Side-chain recognition in an antibody designed against a DUF4258 protein

The target was a DUF4258 domain-containing protein from Acidithiobacillus, possibly just one domain of it: MTIRGIAESTLDAVLRNPGQIVTVKNGLVAYQSVVFSDTGPNMLIRVIVTHGELPLRVVTVYQTSKITKYWRAS

The starting binder was an antibody Fv: VH: EVQLQQSGAELVRPGASVKLSCTASGFTFTKSFMHWVKQRPEQGLEWIGRINLEKGITRYAPKFQDKATITADTSSNTAYLQLSSLTSEDTAVYYCTRTPIYRDSGMDYWGQGTTLTVSS VL: DIQMTQTTSSLSASLGDRVTISCRASQDIDDHLNWYQQKPDGTVKLLIYYADSLESGVPSRFSGSGSGTDYSLTISNLEQEDIATYFCQQYKSLPLTFGGGTKVEIK

Co-folded model of the target and the binder:
């Protein structure tokens, strides 16, 4: 099963063990990880969730090859 | 500063094998892909393949899949290119070059190149 | 495999000229394109990544443009140090492939 072209198992892995958690805006954070590609560019998977709630409520999921735009270097 | 230091020029006979090296400094070795690129006069640049230095996974261009073997030794920060069954078509300059894993793709640092001459 | 074509193999221009180098992909690469400069001594340097993003330390007279299958590198004010061969390279899919190069000379 996929969500917006992203396998549900990939979504679960990012939520369980994110590479980074970064603030998007008030009430929302991104759980994000770089996923290595065997056939194309590496992709950043971003899972946008509600801040401060459990269980985490997924607002949206997407992937992008523009890793530097979203990845915190420090 | 980031540096990729390649081994010296090689003169070898047809049918032999050669192993070229590329030693890295100034960056976290395992957070990169290391690529090898072949350059012949009038043929331009050809991507041979890469190794994911974090995972150890290699990928090759189809034309090099039976010619080249890419390996790395993380304890010495060194990547290797082995070329087998050498012919005159393998005479070229070979570059190592890296892309950082956590940036958009671009080969941002290149070695100085190693000249390989295959001659009887 | 995605083929990258630079139809102009060499060009001559005067100091101060605006120089545009073209690159065409055999299929849509969605801006997954880099530009490299190779000096006569063999030194290779990344200029532009992701079609139009300037690499740190590269002079602002270099710029990238284009989309889909058609891309360009522009040098707005040619300087002596810009004598080099320029290569485009796609990273949309493996194998990674380069254009044939465009050599820029001062006439």
């Amino acid at each position: 099963m996929t969500i917006r072209g992203i396998a549900e198992s990939t979504l679960d892995a990012v939520l369980r063990n994110p590479g980074q958690i970064v603030t998007v805006k008030n009430g929302l954070v991104a759980y994000q990880s770089v996923v290595f590609s065997d056939t194309g560019p590496n992709m950043l998977i971003r899972v946008i969730v509600t801040h401060g709630e459990l269980p985490l409520r997924v607002v949206t999921v997407y992937q992008t090859s523009k890793i530097t735009k979203y990845w915190r270097a420090s | 500063e980031v540096q990729l230091q390649q081994s010296g020029a090689e003169l070898v006979r047809p049918g032999a094998s050669v192993k070229l090296s590329c030693t890295a400094s100034g960056f976290t070795f395992t957070k990169s892909f290391m690529h090898w690129v072949k350059q012949r006069p009038e043929q331009g640049l050809e991507w041979i393949g890469r190794i994911n230095l974090e995972k150890g996974i290699t990928r090759y261009a189809p034309k090099f899949q039976d010619k080249a073997t890419i390996t790395a030794d993380t304890s010495s920060n060194t990547a290797y290119l082995q070329l087998s069954s050498l012919t005159s078509e393998d005479t070229a300059v070979y570059y190592c070059t890296r892309t950082p894993i956590y940036r958009d793709s671009g080969m941002d640092y290149w070695g100085q190149g190693t000249t390989l001459t295959v001659s009887s | 495999d995605i083929q990258m074509t630079q139809t102009t193999s060499s060009l001559s221009a005067s100091l101060g000229d605006r120089v545009t180098i073209s690159c065409r992909a055999s299929q849509d690469i969605d801006d997954h394109l880099n530009w490299y400069q190779q000096k006569p001594d063999g030194t290779v340097k990344l200029l532009i990544y992701y079609a139009d993003s300037l690499e740190s330390g590269v002079p602002s007279r270099f710029s990238g443009s284009g989309s889909g299958t058609d891309y360009s590198l522009t040098i707005s004010n040619l300087e002596q140090e810009d004598i080099a061969t320029y290569f485009c390279q796609q990273y949309k899919s493996l194998p990674l492939t380069f254009g044939g190069g465009t050599k820029v000379e001062i006439k």

The site comprised the target's strand residue Val34, a loop from Phe36 to Asn42, loop residues Ser65, Lys66 and Trp71, and helical Ile67 and Thr68. All structures and binding effects here came from computation rather than experiment. Residues are numbered sequentially along each chain, not by an antibody convention. Each trial was compared with the parent, the best design up to that point.

The first trial combined heavy-chain p.Asn52Ile with light-chain p.Tyr91Glu and ranked far lower. Asn52, in CDR-H2, had only grazed target Phe36, while Tyr91, in CDR-L3, had rested against target Pro41. The variant could not be placed reliably. Proline pairs well with aromatic faces, so a carboxylate was plausibly a poor substitute, although either swap could have been responsible.

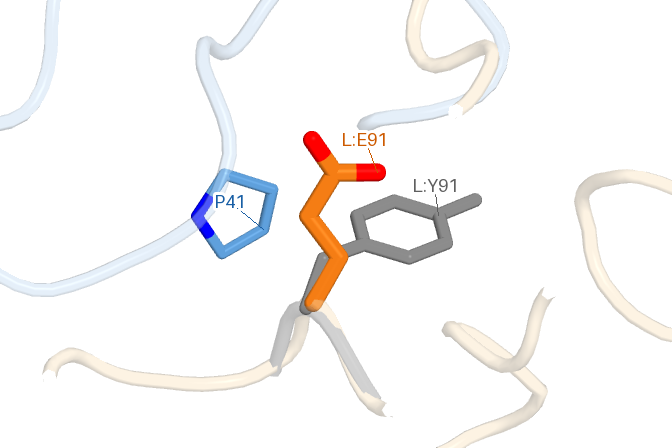
Light-chain p.Tyr91Glu near target Pro41, overlaid on the parent's pose, with the old side chain gray, the new one orange and target residues blue. Each close-up shows one of several predicted models, with close polar atoms joined by dashes; the discussion ignores those that don't recur across predictions.

Heavy-chain p.Ile57Leu with light-chain p.Tyr91Ile and p.Leu94Val was predicted to be strongly deleterious. Ile57 had no lasting target contact, but Leu94 had lain against target Thr39 and shared a main-chain hydrogen bond with it. No dependable pose emerged. Isoleucine kept position 91 hydrophobic, so its lack of a flat ring may have mattered.

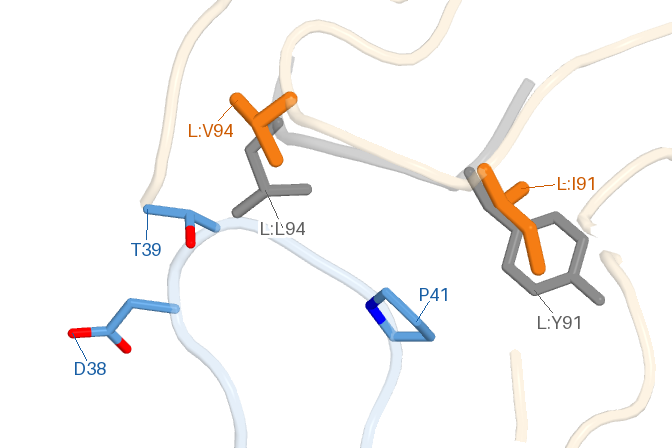
Light-chain p.Leu94Val and p.Tyr91Ile with target Asp38, Thr39 and Pro41.

Light-chain p.Ser93Asn and p.Leu94Phe together were predicted to weaken binding. Ser93 had merely brushed target Thr39 and Gly40. The new arrangement was uncertain, but a bulky ring at position 94 might have hindered the close approach that a bond between backbones requires.

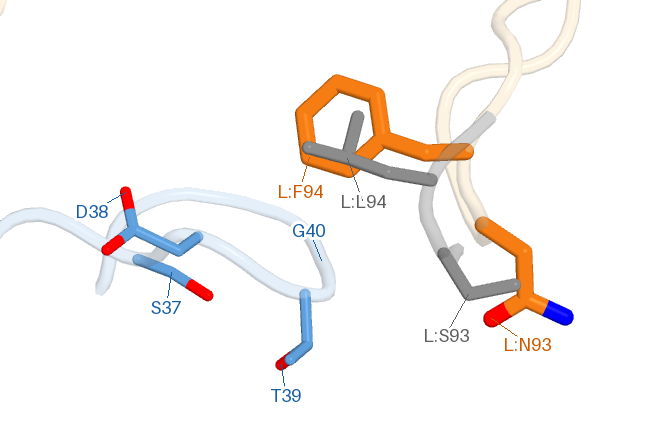
Light-chain p.Leu94Phe and p.Ser93Asn beside target Ser37, Asp38, Thr39 and Gly40.

Pairing heavy-chain p.Tyr102Gly with light-chain p.Lys92Tyr ranked much lower. Tyr102, in CDR-H3, had covered target Val34 and Trp71, whereas Lys92 only skirted the target loop from Thr39 to Pro41. The model found no convincing pose. Glycine offers no side chain to bury against a hydrophobic patch and loosens the backbone, making it the likelier cause.

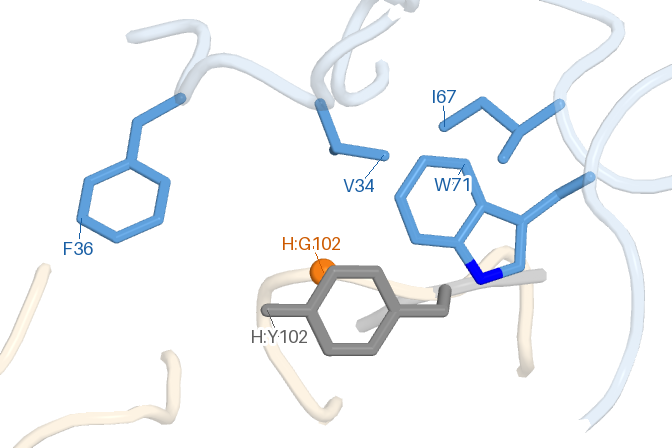
Heavy-chain p.Tyr102Gly with target Val34, Phe36, Ile67 and Trp71.

Heavy-chain p.Asp104Leu with light-chain p.Lys92Val was predicted to weaken binding greatly. Asp104, in CDR-H3, had lain against target Lys66 and hydrogen-bonded to Thr68, including its backbone. The variant's position was unresolved, but leucine cannot accept hydrogen bonds through its side chain and probably left that polar surface unsatisfied.

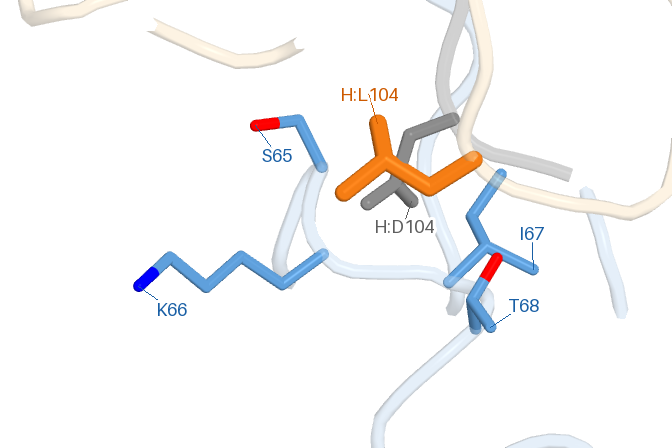
Heavy-chain p.Asp104Leu, overlaid on the parent's pose, with target Ser65, Lys66, Ile67 and Thr68.

The adjacent heavy-chain swaps p.Ile101Trp and p.Tyr102Leu were predicted to be neutral. Trp101 met target Phe36 as isoleucine had, and its backbone gained a hydrogen bond to Asn42. Leu102 still covered target Val34 and Trp71, suggesting that hydrophobic bulk could serve there without a ring. Elsewhere, heavy-chain Asp104 and light-chain His32 gained packing on target Thr68 and Ser65, respectively, while heavy-chain Phe33 left Asn42 and Lys55 left Phe36. Gains and losses apparently cancelled, and the parent was retained.

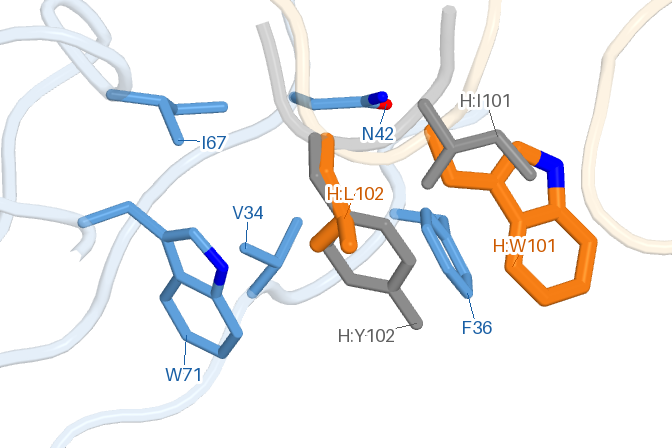
Heavy-chain p.Tyr102Leu and p.Ile101Trp with target Val34, Phe36, Asn42, Ile67 and Trp71.

Heavy-chain p.Arg103Lys plus light-chain p.Tyr91Val ranked far below the parent. Arg103 had made only glancing contact with target Ile67 and Thr68, and lysine preserved its charge. With no trustworthy pose to inspect, suspicion fell mainly on valine, which offers much less surface to target Pro41 than tyrosine does.

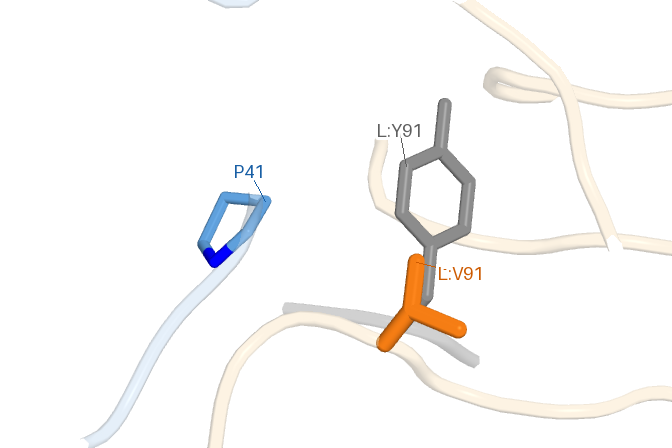
Light-chain p.Tyr91Val beside target Pro41.

On its own, heavy-chain p.Arg50Ala was predicted to be deleterious. Arg50, in CDR-H2, had hydrogen-bonded to the backbone of target Ser37. Alanine has neither the reach nor the donor groups to do so, and the complex became poorly defined. The arginine probably helped hold the target loop in register.

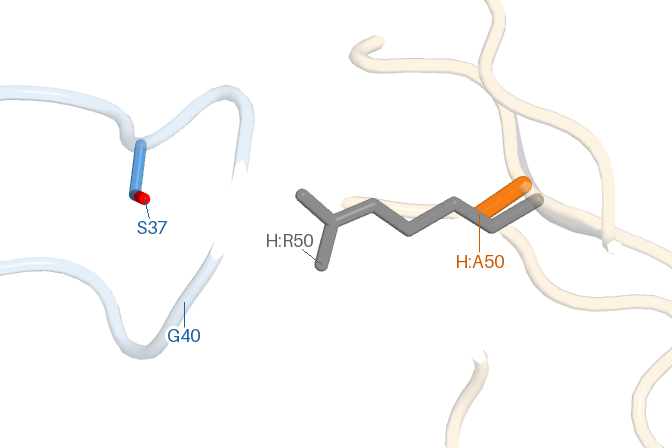
Heavy-chain p.Arg50Ala with target Ser37 and Gly40.

Heavy-chain p.Tyr102Arg with light-chain p.Leu94Phe was predicted to be highly deleterious. The variant lacked a settled binding mode. Arginine would have brought a charge to the nonpolar patch of target Val34 and Trp71, while phenylalanine may again have crowded Thr39.

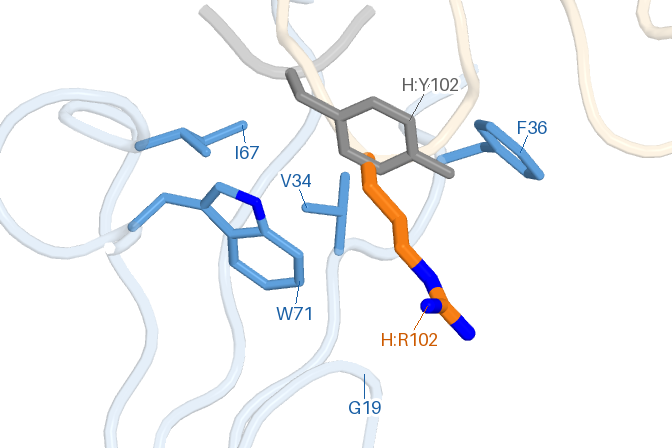
Heavy-chain p.Tyr102Arg with target Gly19, Val34, Phe36, Ile67 and Trp71.

The combination of heavy-chain p.Arg103Phe and light-chain p.Tyr91Glu ranked much lower. Its geometry could not be established. Any effect of phenylalanine near target Ile67 and Thr68 was confounded with the replacement, once more, of the ring on Pro41 by an acid.

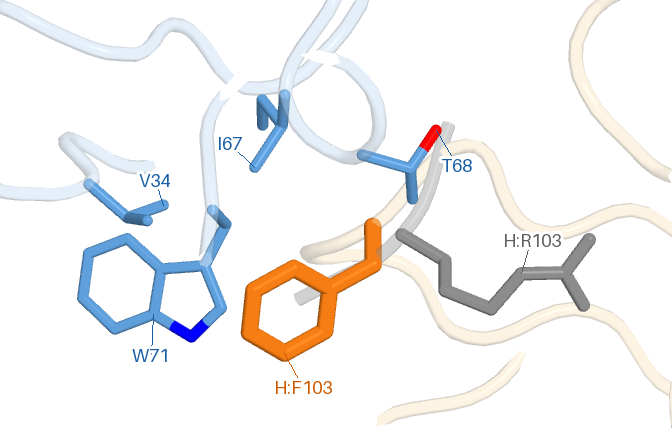
Heavy-chain p.Arg103Phe with target Val34, Ile67, Thr68 and Trp71.

Heavy-chain p.Ile57Phe and p.Asp104Tyr were predicted to weaken binding sharply, and yielded no reliable complex. Position 57 had lacked a steady target partner, which pointed toward position 104. Tyrosine can form hydrogen bonds, but its hydroxyl sits at the end of a large ring and was unlikely to replace a compact carboxylate against target Thr68.

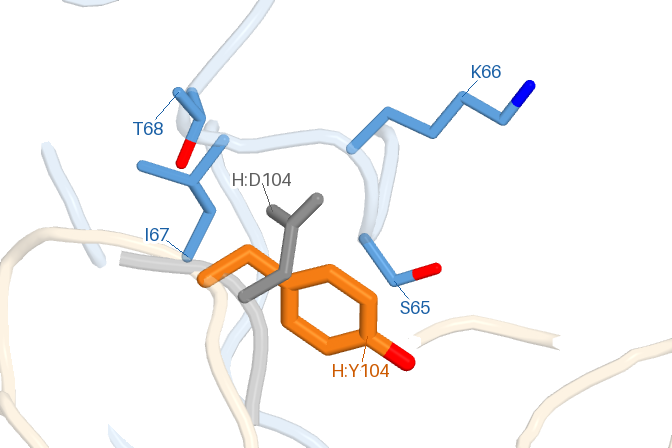
Heavy-chain p.Asp104Tyr, overlaid on the parent's pose, with target Ser65, Lys66, Ile67 and Thr68.

Light-chain p.Tyr50Asp with p.Tyr91Met ranked far lower. Tyr50, in CDR-L2, had hydrogen-bonded to target Ser65 and leaned on Lys66. Aspartate might seem a good partner for lysine, but it is short and offers little packing surface, and flexible methionine lacks a ring for target Pro41. The pose was too uncertain to separate these possibilities.

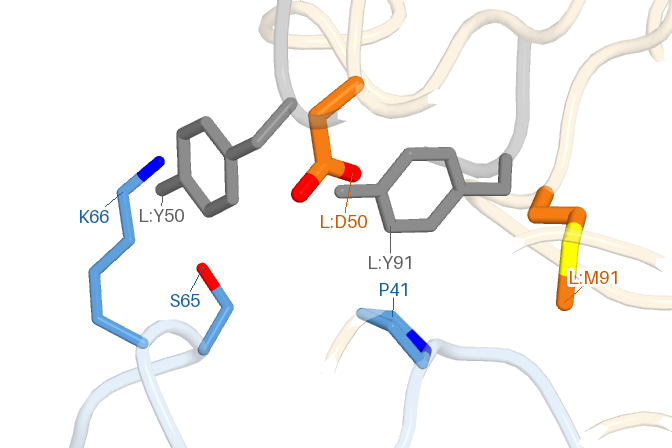
Light-chain p.Tyr50Asp and p.Tyr91Met with target Pro41, Ser65 and Lys66.

The single swap heavy-chain p.Asn52Met was predicted to strengthen binding. Where asparagine had scarcely reached target Phe36, methionine settled against it, while heavy-chain Lys55 lost its contact with that ring. A long, adaptable, sulfur-containing side chain suits an aromatic face. The shorter, branched isoleucine tried earlier could not be judged apart from its accompanying swap. Met52 was carried forward.

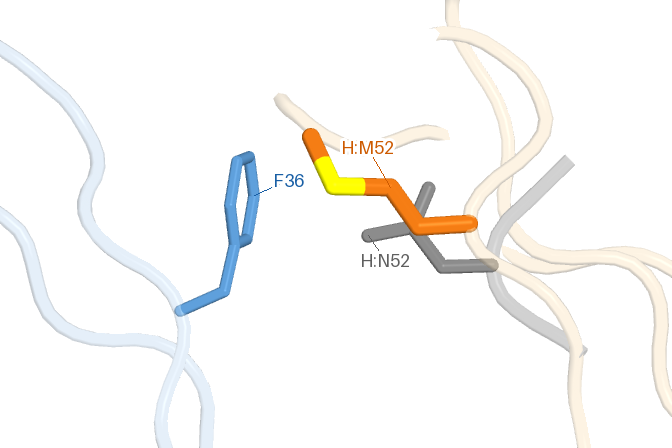
Heavy-chain p.Asn52Met beside target Phe36.

Heavy-chain p.Phe33Tyr together with p.Lys55Arg ranked higher. In the parent, Phe33 of CDR-H1 had packed against target Phe36 and Asn42; tyrosine instead hydrogen-bonded to Asn42, presumably through its added hydroxyl. Arg55 lay against Phe36, where lysine no longer had a stable contact, and light-chain His32 gained packing on target Ser65. Either swap could have helped, and both entered the parent.

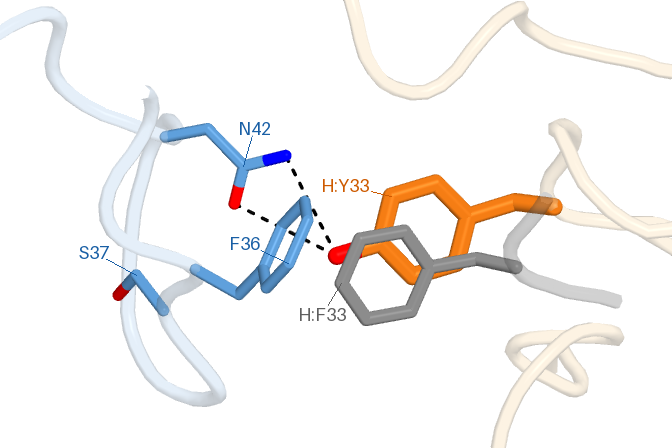
Heavy-chain p.Phe33Tyr with target Phe36, Ser37 and Asn42.

Heavy-chain p.Asp104Leu with light-chain p.Leu94Val was predicted to be strongly deleterious. The parent's Asp104 had nestled against target Ser65, Lys66 and Ile67, hydrogen-bonding to the Ile67 and Thr68 backbone and the Thr68 side chain. Leucine made only slight contact with Thr68. Val94 kept the packing and main-chain bond to target Thr39 but lost Asp38, and heavy-chain Arg55 left Phe36. The missing polar network probably mattered most, since an aspartate is well suited to accepting bonds from exposed amides at the start of a helix.

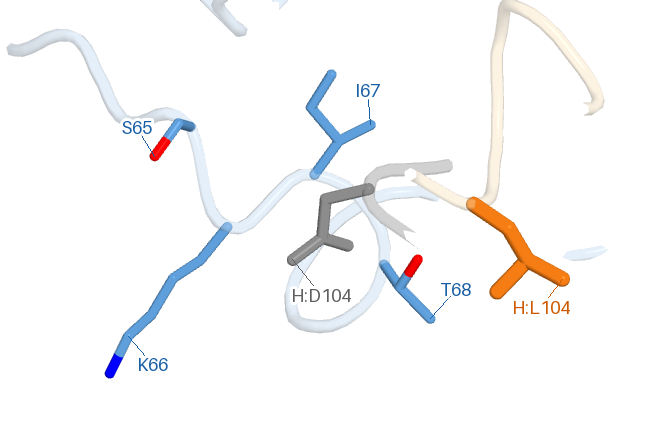
Heavy-chain p.Asp104Leu with target Ser65, Lys66, Ile67 and Thr68.

Heavy-chain p.Tyr33Ser alone ranked lower. Serine kept a hydroxyl but lost the hydrogen bond to target Asn42 and found no other lasting partner. New packing of heavy-chain Glu54 on target Phe36 did not compensate. The ring apparently supplied the reach and bulk that this position needed.

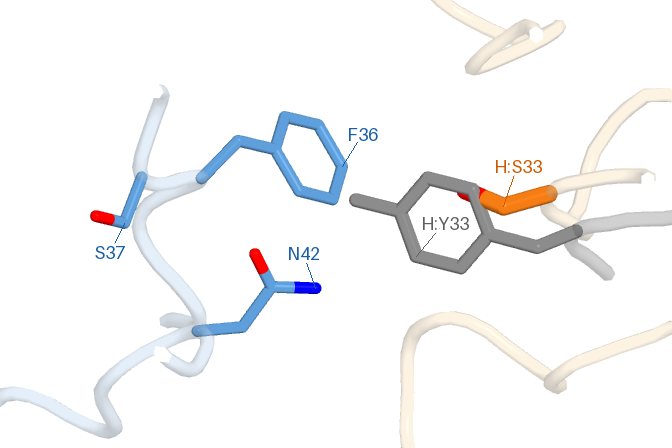
Heavy-chain p.Tyr33Ser with target Phe36, Ser37 and Asn42.

Heavy-chain p.Glu54Gln and p.Ile101Leu were jointly predicted to be beneficial. Neither residue at position 54 engaged the target steadily, and leucine, like isoleucine, rested on target Phe36. Light-chain Tyr50 regained its hydrogen bond to target Ser65, while heavy-chain Arg55 slipped off Phe36. These contacts did not clearly explain the gain. Both swaps were kept.

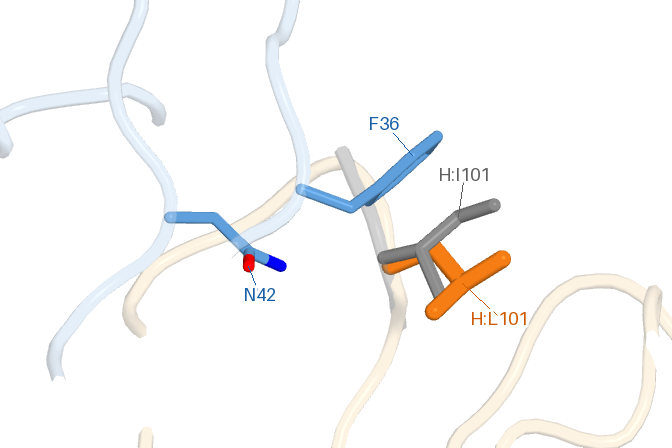
Heavy-chain p.Ile101Leu with target Phe36 and Asn42.

Heavy-chain p.Arg59Asn with light-chain p.Tyr91Trp and p.Lys92Asn was predicted to strengthen binding. Arg59, in CDR-H2, had packed against target Asp38 and formed a salt bridge with it; asparagine made a hydrogen bond instead. Trp91 preserved the contact with target Pro41 and extended to Ser65, while Asn92 remained as peripheral as lysine had been. The broader aromatic face was a plausible contributor, though no variant isolated it. All three swaps were adopted.

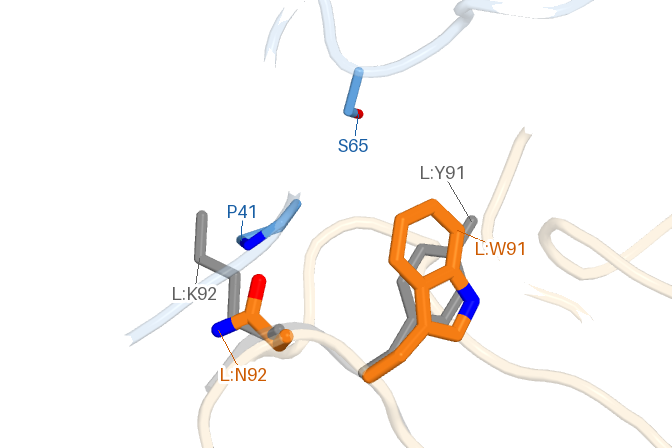
Light-chain p.Tyr91Trp and p.Lys92Asn with target Pro41 and Ser65.

That variant was the best overall, ranking far higher than the start with a confidently modelled interface. It carried heavy-chain p.Phe33Tyr, p.Asn52Met, p.Glu54Gln, p.Lys55Arg, p.Arg59Asn and p.Ile101Leu, and light-chain p.Tyr91Trp and p.Lys92Asn.

Its sequence was: VH: EVQLQQSGAELVRPGASVKLSCTASGFTFTKSYMHWVKQRPEQGLEWIGRIMLQRGITNYAPKFQDKATITADTSSNTAYLQLSSLTSEDTAVYYCTRTPLYRDSGMDYWGQGTTLTVSS VL: DIQMTQTTSSLSASLGDRVTISCRASQDIDDHLNWYQQKPDGTVKLLIYYADSLESGVPSRFSGSGSGTDYSLTISNLEQEDIATYFCQQWNSLPLTFGGGTKVEIK

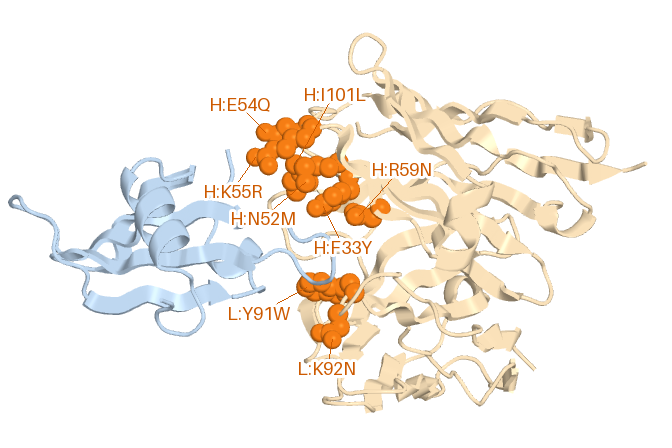
The final complex, with the target pale blue, the binder pale orange and side chains that differ from the start as orange spheres.

For this target, the predictions favored hydrophobic cover over Phe36, Val34 and Trp71, supplied by heavy-chain Met52, Leu101 and Tyr102. They favored an aromatic face at light-chain position 91 against target Pro41, with light-chain His32 and Tyr50 retained as hydrogen-bonding rings beside Ser65. Light-chain Leu94 provided packing and a main-chain bond at target Thr39.

The favored polar partners had the right length as well as the right chemistry: heavy-chain Asp104 for the target's Ile67 and Thr68 backbone, Arg50 for the Ser37 backbone, and Tyr33 for Asn42. At target Asp38, a hydrogen bond from heavy-chain Asn59 sufficed without a salt bridge.

The predictions argued directly against shortening heavy-chain Arg50 or Tyr33. Less certainly, because the swaps came in combination, they favored avoiding leucine or tyrosine at heavy-chain 104, glycine or arginine at heavy-chain 102, nonaromatic residues at light-chain 91, aspartate at light-chain 50 and phenylalanine at light-chain 94.